# Reshaping a minibinder against a Cytophagia DUF3299 protein

The target was a DUF3299 domain-containing protein from Cytophagia: MRKLSLIGALLLCAGSILAQGKTDMWESFAKTKFEPKYYEKLGEYLFYPTFPADIKALEGKEITVQGFYVPFAPEDGNYIIISKYPMSQCFFCGGGGPESIAEVNFAKEPRKFQVDDLITVKGKLKLNADNLDHVNFILTDAVLVSK

The starting design was a minibinder of 71 residues: MRLYVFSGPGRVRDADGNEVDVRAARYFLEDDDGNSYLVAQVALPAGPDEDDETDARIERIADRLRERYLA

The site was rich in aromatic residues, with the target's Phe34 and Phe47 on strands, Phe72 in a loop, and Phe91 and Phe92 in a helical segment. The binder met it with three strands, making backbone hydrogen bonds to the target's Phe34, Phe47 and Phe72, while its helix reached the target's Leu42, Glu44 and Asp133.

Every structure and binding effect here was a computed prediction, and nothing was measured. Each trial made substitutions in the template, meaning the best binder design up to that point.

## Trial 1: Isoleucine in place of Ser36, tryptophan in place of Ala40

Following these substitutions in the third strand, predicted binding was sharply reduced. Ser36 had grazed the target's Pro71, and Ala40 had rested against its Leu132. The variant could not be placed reliably, so there were no new contacts to inspect, though tryptophan may have been too bulky for the alanine's space.

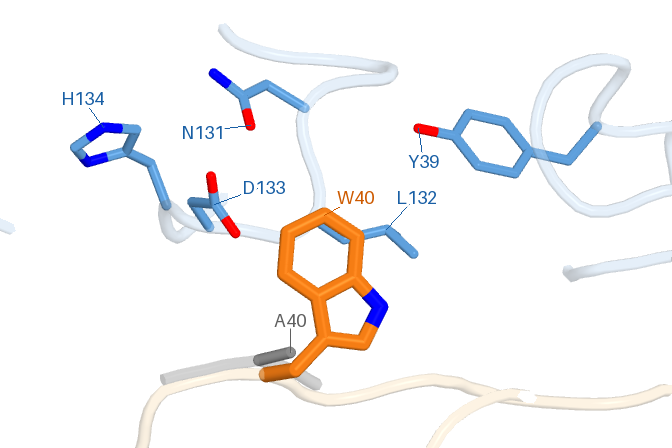
Tryptophan (new, orange) in place of Ala40 (old, gray), overlaid on the template's pose, with target residues including Leu132 and Asp133 in blue. Throughout, dashed lines are the polar contacts of just the one model drawn; the text counts only contacts that most of the models share.

## Trial 2: Glutamate in place of Asp14, aspartate in place of Arg60

Against the template, this pair was predicted to make a much poorer binder, with no dependable bound position. Asp14 had lightly touched the target's Lys33 and Phe34, while Arg60, on the helix, had formed a salt bridge with the target's Glu44. Aspartate probably turned that attraction into repulsion, although its effect was not isolated.

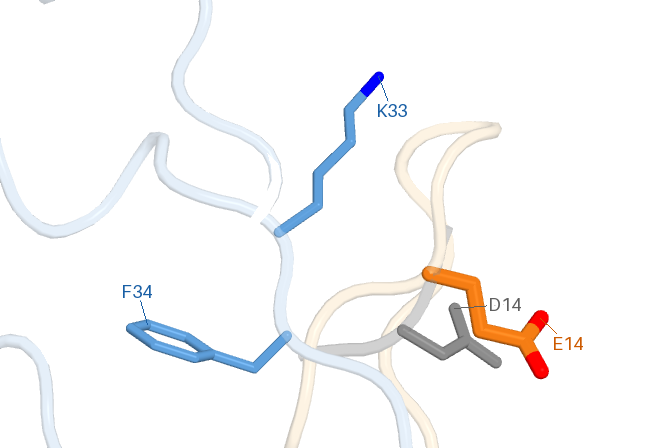
Glutamate in place of Asp14, beside the target's Lys33 and Phe34.

## Trial 3: Threonine in place of Arg13, lysine in place of Arg64

The prediction for Thr13 with Lys64 was an improvement, and the variant became the template. In the first strand, threonine gave up arginine's hydrogen bond to the backbone of the target's Ala30, but kept the contact with its Lys33 and the backbone pairing with its Phe34. On the helix, lysine lay against the target's Leu42 as arginine had. Elsewhere, the binder's Leu38 gained contact with the target's Ile81. Threonine's preference for strands may have steadied the pairing, but the contacts gave no clear explanation.

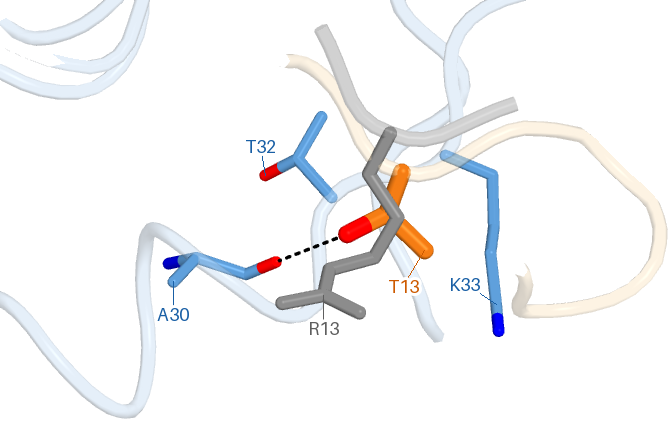
Threonine in place of Arg13, with the target's Ala30, Thr32 and Lys33.

## Trial 4: Glutamate in place of Arg57, methionine in place of Arg68

For this variant, the modelled interface was far worse, and its geometry was uncertain. Both arginines had projected from the helix, Arg57 against the target's Glu44 and Arg68 into a salt bridge with its Asp133. Removing positive charge opposite these carboxylates, and adding a negative one, plausibly spoiled the electrostatic match.

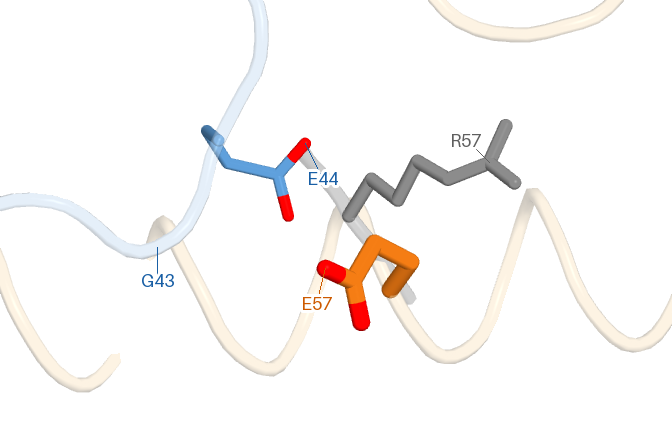
Glutamate in place of Arg57, near the target's Gly43 and Glu44.

## Trial 5: Threonine in place of Ser7, glutamate in place of Asp14

Following these first-strand substitutions, computed binding fell steeply and no convincing complex emerged. Ser7 had made no consistent target contact, and Asp14 had only brushed the target's Lys33 and Phe34, so the contacts did not explain the loss. Glu14 had now featured in two setbacks, though never alone.

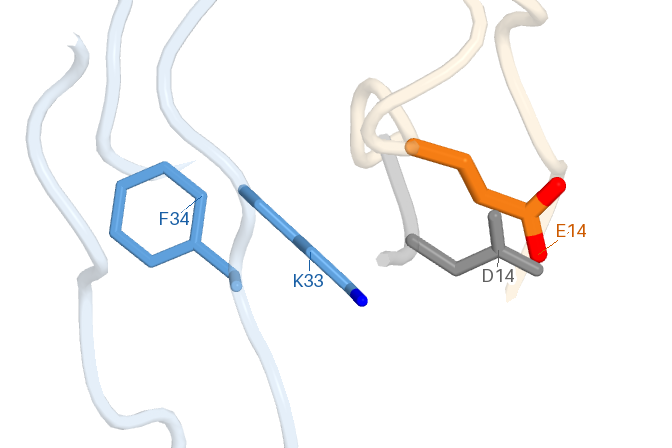
Glutamate in place of Asp14, shown with the target's Lys33 and Phe34.

## Trial 6: Lysine in place of Val12, glutamine in place of Arg26, tryptophan in place of Leu38

Together, these were predicted to leave a far weaker binder, without a trustworthy placement. Val12 had nestled among the target's Phe34, Phe47 and Pro98, a nonpolar patch where a lysine charge would probably be costly. Arg26 had leaned on the target's Phe91, and Leu38 had touched its Ile81 while pairing with the backbone of its Phe72. With all three strands altered, no single cause could be assigned.

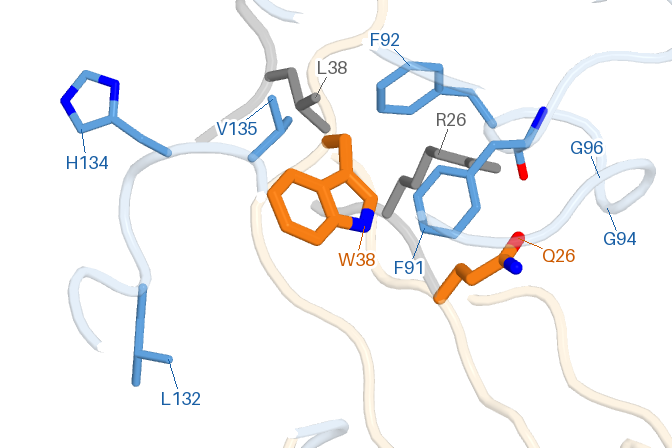
Tryptophan in place of Leu38 and glutamine in place of Arg26, with target residues including Phe91, Phe92, Leu132 and Val135.

## Trial 7: Alanine in place of Gly8, aspartate in place of Ala40

Ala8 with Asp40 amounted to a large predicted setback, leaving the binding mode unresolved. Gly8, in the first strand, had no lasting contact with the target, and Ala40 lay just within reach of the target's Leu132. A carboxylate may have been unwelcome beside that leucine, or the binder's fold may have needed glycine's flexibility.

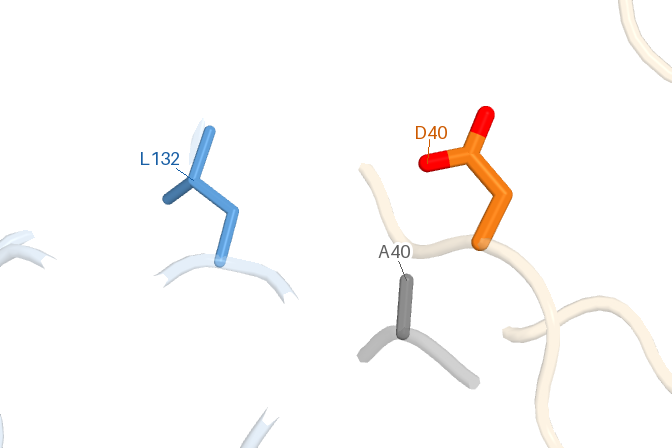
Aspartate in place of Ala40, next to the target's Leu132.

## Trial 8: Glycine in place of Val12, leucine in place of Gln41

This variant was modelled as binding far worse, and could not be positioned with confidence. Glycine removed the side chain that had met the target's Phe34, Phe47 and Pro98, and it also tends to destabilize strands. That seemed the likelier cause, since Gln41 had only skimmed the target's Pro98, Ile101, Val135 and Asn136, but the leucine could not be cleared.

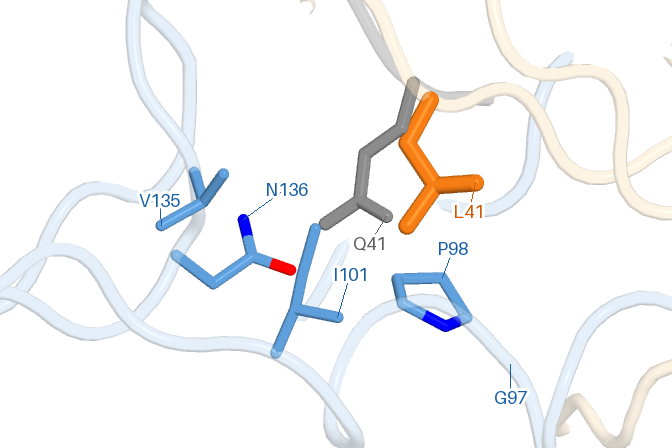
Leucine in place of Gln41, overlaid on the template's pose, near the target's Pro98, Ile101, Val135 and Asn136.

## Trial 9: Phenylalanine in place of Ile61, tyrosine in place of Arg68

With these aromatic residues on the helix, expected binding was greatly reduced and the complex was poorly defined. Ile61 had fitted against the target's Leu42 and Glu44, where a rigid ring may have been awkward. Tyrosine, being uncharged, could not reproduce Arg68's salt bridge to the target's Asp133.

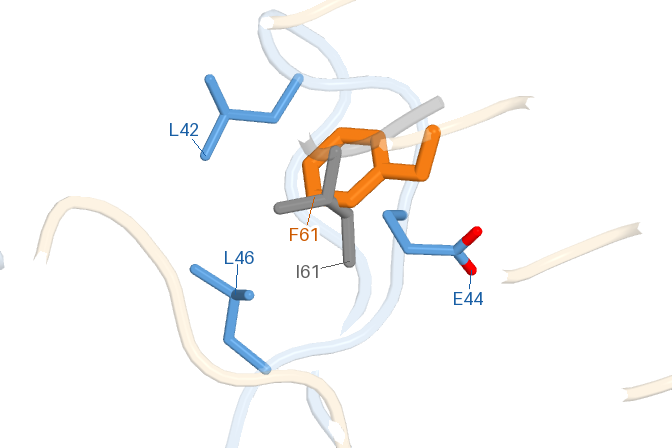
Phenylalanine in place of Ile61, with the target's Leu42, Glu44 and Leu46.

## Trial 10: Glutamate in place of Val22, leucine in place of Arg57

Relative to the template, this pair gave a much poorer predicted binder, with no reliable orientation. Val22, in the second strand, had lain against the target's Phe47, and Arg57 against its Glu44. Either mismatch could have mattered: a charge facing an aromatic ring, or a hydrocarbon facing an acid.

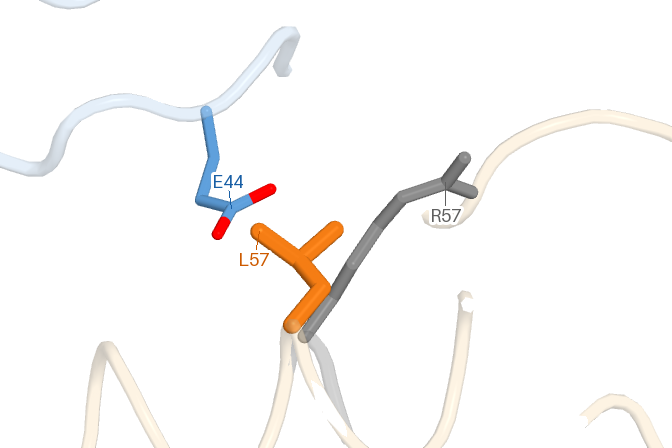
Leucine in place of Arg57, overlaid on the template's pose beside the target's Glu44.

## Trial 11: Methionine in place of Ala15, alanine in place of Val20, phenylalanine in place of Ile61

The computed result for this trio was a major setback, too uncertain in structure to reveal new contacts. Ala15, in a loop, had met the target's Glu35, Val20 had grazed its Phe47, and Ile61 had sat against its Leu42 and Glu44. A second loss involving Phe61 cast suspicion on that ring without isolating it.

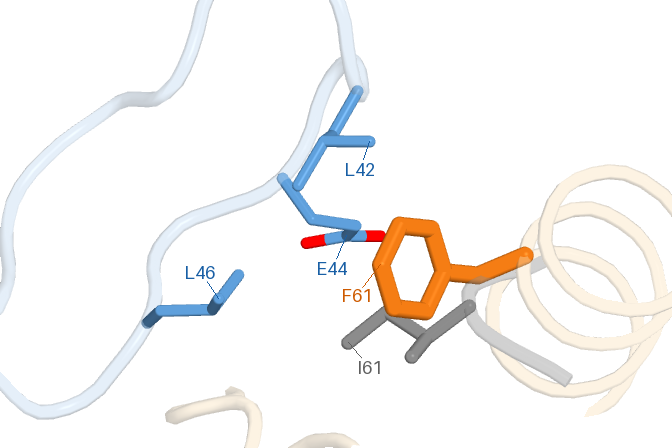
Phenylalanine in place of Ile61, beside the target's Leu42, Glu44 and Leu46.

## Trial 12: Lysine in place of Phe6, leucine in place of Arg26

The variant with Lys6 and Leu26 was predicted to bind better, and both were carried forward. In the second strand, Arg26 had contacted the target's Phe91, whereas leucine engaged its Phe92 as well. Lys6 made only glancing contact with that same Phe92, against which Phe6 had packed. A compact nonpolar side chain at position 26 may have suited these rings better than a charged one, though the gain belonged to the pair.

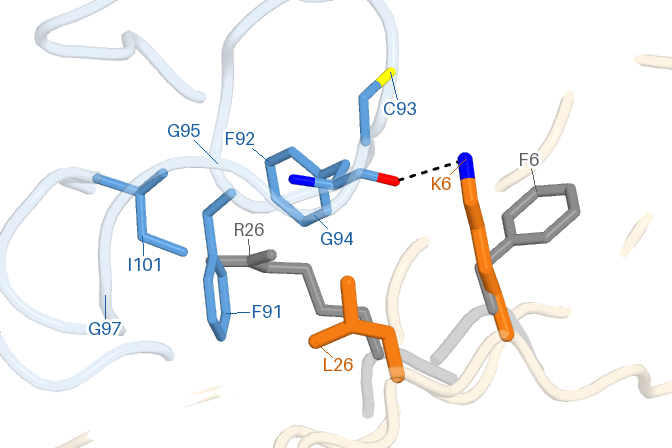
Leucine in place of Arg26 and lysine in place of Phe6, with target residues including Phe91, Phe92 and Cys93.

## Trial 13: Isoleucine in place of Val12, methionine in place of Gln41

Following these substitutions, predicted binding was enhanced, giving a new template. Ile12 kept valine's contacts with the target's Phe34, Phe47 and Pro98. In the outgoing template, Gln41 had touched the target's Phe91 and paired with the backbone of its Leu132. Methionine lost that hydrogen bond but spread across the target's Phe91, Pro98, Ile101 and Val135, suggesting that it filled a hydrophobic pocket.

The binder's Ala15 also gained a backbone hydrogen bond to the target's Phe34, while Lys64 lost one to the backbone of the target's Leu42, so the benefit need not have been purely local.

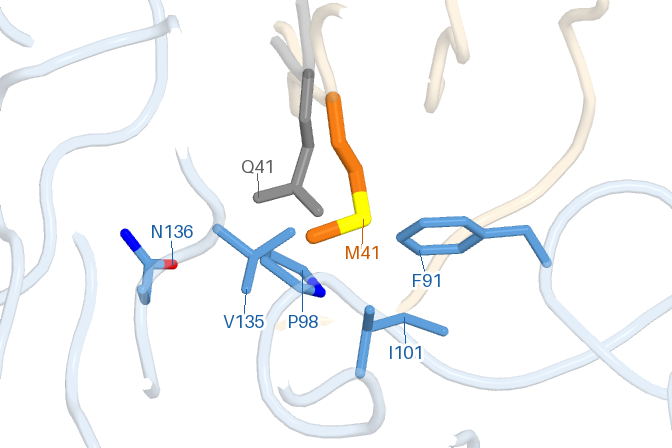
Methionine in place of Gln41, among the target's Phe91, Pro98, Ile101, Val135 and Asn136.

## Trial 14: Valine in place of Leu26, alanine in place of Ser36, leucine in place of Arg57

Against the template, these three were predicted to leave a much poorer binder. Val26 retained contact with the target's Phe91 and reached its Phe92, and Ala36 stayed at the margin near its Pro71. Leu57 still lay against the target's Glu44, but lost arginine's salt bridge to it and the hydrogen bond to the backbone of the target's Tyr45. Those polar losses offered the likeliest explanation, consistent with the earlier replacements of Arg57.

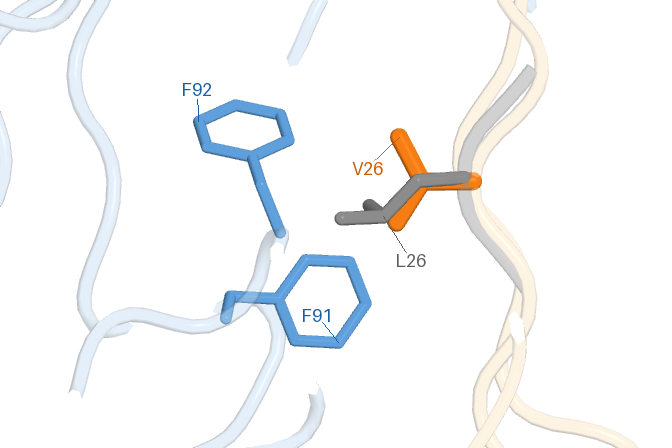
Valine in place of Leu26, with the target's Phe91 and Phe92.

## Trial 15: Phenylalanine in place of Lys6, arginine in place of Leu26

Restoring these starting residues was a large predicted setback. Phe6 contacted the target's Cys93 as well as its Phe92, and Arg26 lay on the target's Phe91 and Phe92 while hydrogen bonding to the former's backbone. These richer local contacts did not explain the loss, although the binder's Pro45 did slip away from the target's Pro36 and Leu46. The result agreed with trial 12 in favoring Lys6 with Leu26.

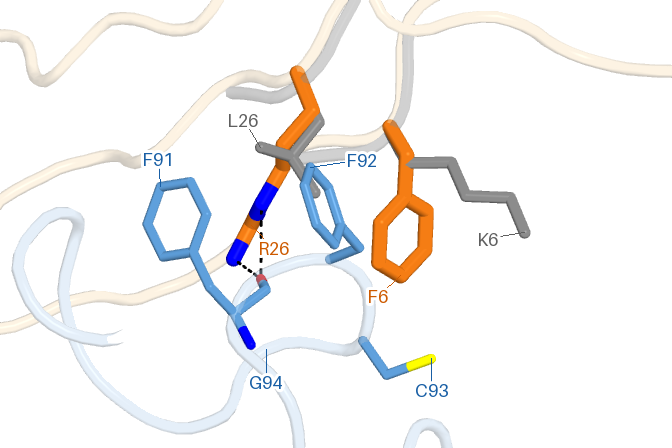
Arginine in place of Leu26 and phenylalanine in place of Lys6, near the target's Phe91, Phe92, Cys93 and Gly94.

## Trial 16: Asparagine in place of Leu38, leucine in place of Arg60

For this variant, the computed interface was much worse. Leu38 had paired with the backbone of the target's Phe72 and pressed against that residue and the target's Ile81, whereas asparagine kept only faint contacts. Leu60 forfeited the salt bridge to the target's Glu44. Each substitution appeared to loosen a separate anchor, and either could have driven the decline.

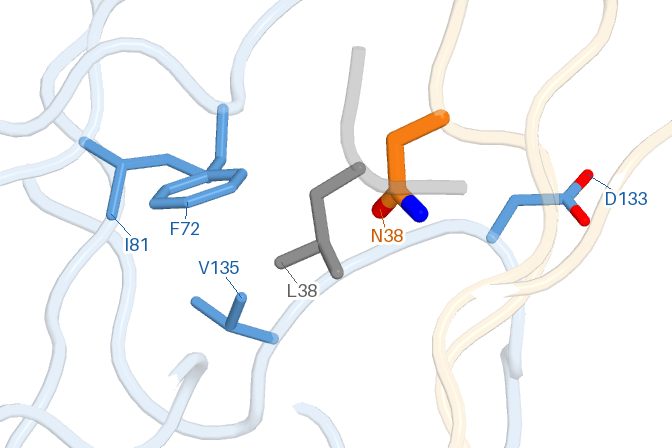
Asparagine in place of Leu38, with the target's Phe72, Ile81, Asp133 and Val135.

## Trial 17: Tyrosine in place of Gly10, leucine in place of Pro45

After these substitutions, modelled binding dropped substantially. Where Gly10 had scarcely reached the target's Gly96, tyrosine covered the target's Gly96 to Pro98 and hydrogen bonded to its Gly97 backbone and Glu99. However, the binder's loop residue Pro45 had fitted against the target's Pro36, Tyr45, Leu46 and Phe47, and leucine retained only the last. Losing proline's fit and rigidity may have outweighed anything the tyrosine added.

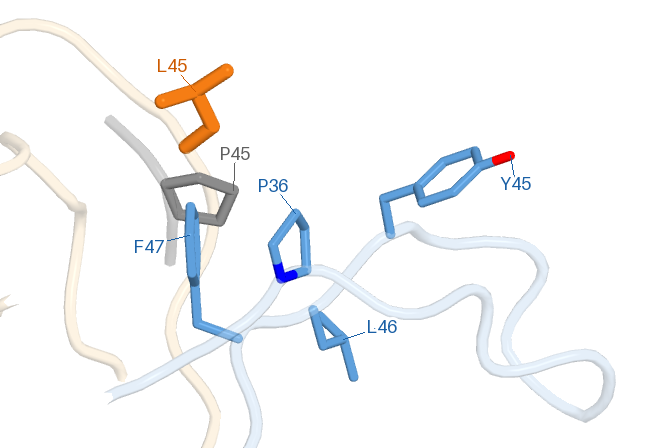
Leucine in place of Pro45, with the target's Pro36, Tyr45, Leu46 and Phe47.

## Trial 18: Alanine in place of Gly10, glutamine in place of Ser36, phenylalanine in place of Met41

This combination was predicted to make a better binder than the template, and was kept. Phe41 held methionine's contacts with the target's Phe91, Pro98 and Ile101, exchanging its Val135 for its Gly97. Ala10 and Gln36 remained peripheral. The binder's Arg11 gained backbone pairing with the target's Gly95, and Leu65 reached the target's Leu42, while Ala43 took over from Ile12 against the target's Pro98. An aromatic ring plausibly suited the pocket, but its contribution was not isolated.

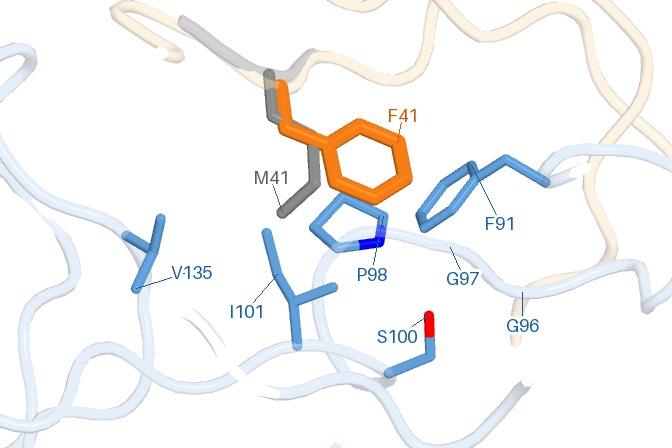
Phenylalanine in place of Met41, among target residues including Phe91, Gly97, Pro98 and Ile101.

## The resulting design

The best design overall came from trial 18: MRLYVKSGPARITDADGNEVDVRAALYFLEDDDGNQYLVAFVALPAGPDEDDETDARIERIADKLRERYLA

It carried Lys6, Ala10, Ile12, Thr13, Leu26, Gln36, Phe41 and Lys64. It was predicted to bind far better than the starting design, with a confidently modelled interface.

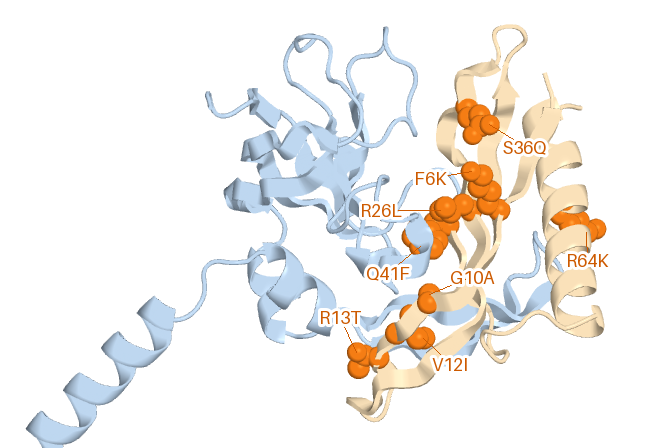
The final complex, with the target in pale blue, the binder in pale orange and side chains that differ from the start as orange spheres.

## What this target wants from a binder

The predictions favored a binder that paired its backbone with the target's Phe34, Phe47, Phe72 and Gly95 and covered the nearby rings with nonpolar side chains. On the binder, that meant valine or isoleucine at 12 and valine at 22 against the target's Phe47, leucine at 38 against its Phe72, and proline at 45 beside its Pro36 and Tyr45. The improved designs also placed Leu26, accompanied by Lys6, over the target's Phe91 and Phe92, and put methionine or phenylalanine at 41, in the pocket lined by the target's Phe91, Pro98 and Ile101.

Along the binder's helix, the predictions favored arginines at 57 and 60 facing the target's Glu44, another at 68 facing its Asp133, and isoleucine at 61 against its Leu42.

They disfavored variants that removed those arginines, put charge at binder positions 12, 22 or 40, placed large rings at 40 or 61, introduced Glu14, or replaced Leu38 or Pro45. Because substitutions always came in groups, each of these preferences remained an inference. Added contacts alone were a poor guide, and the designs that advanced refined the hydrophobic fit while keeping the helix's charge pairs.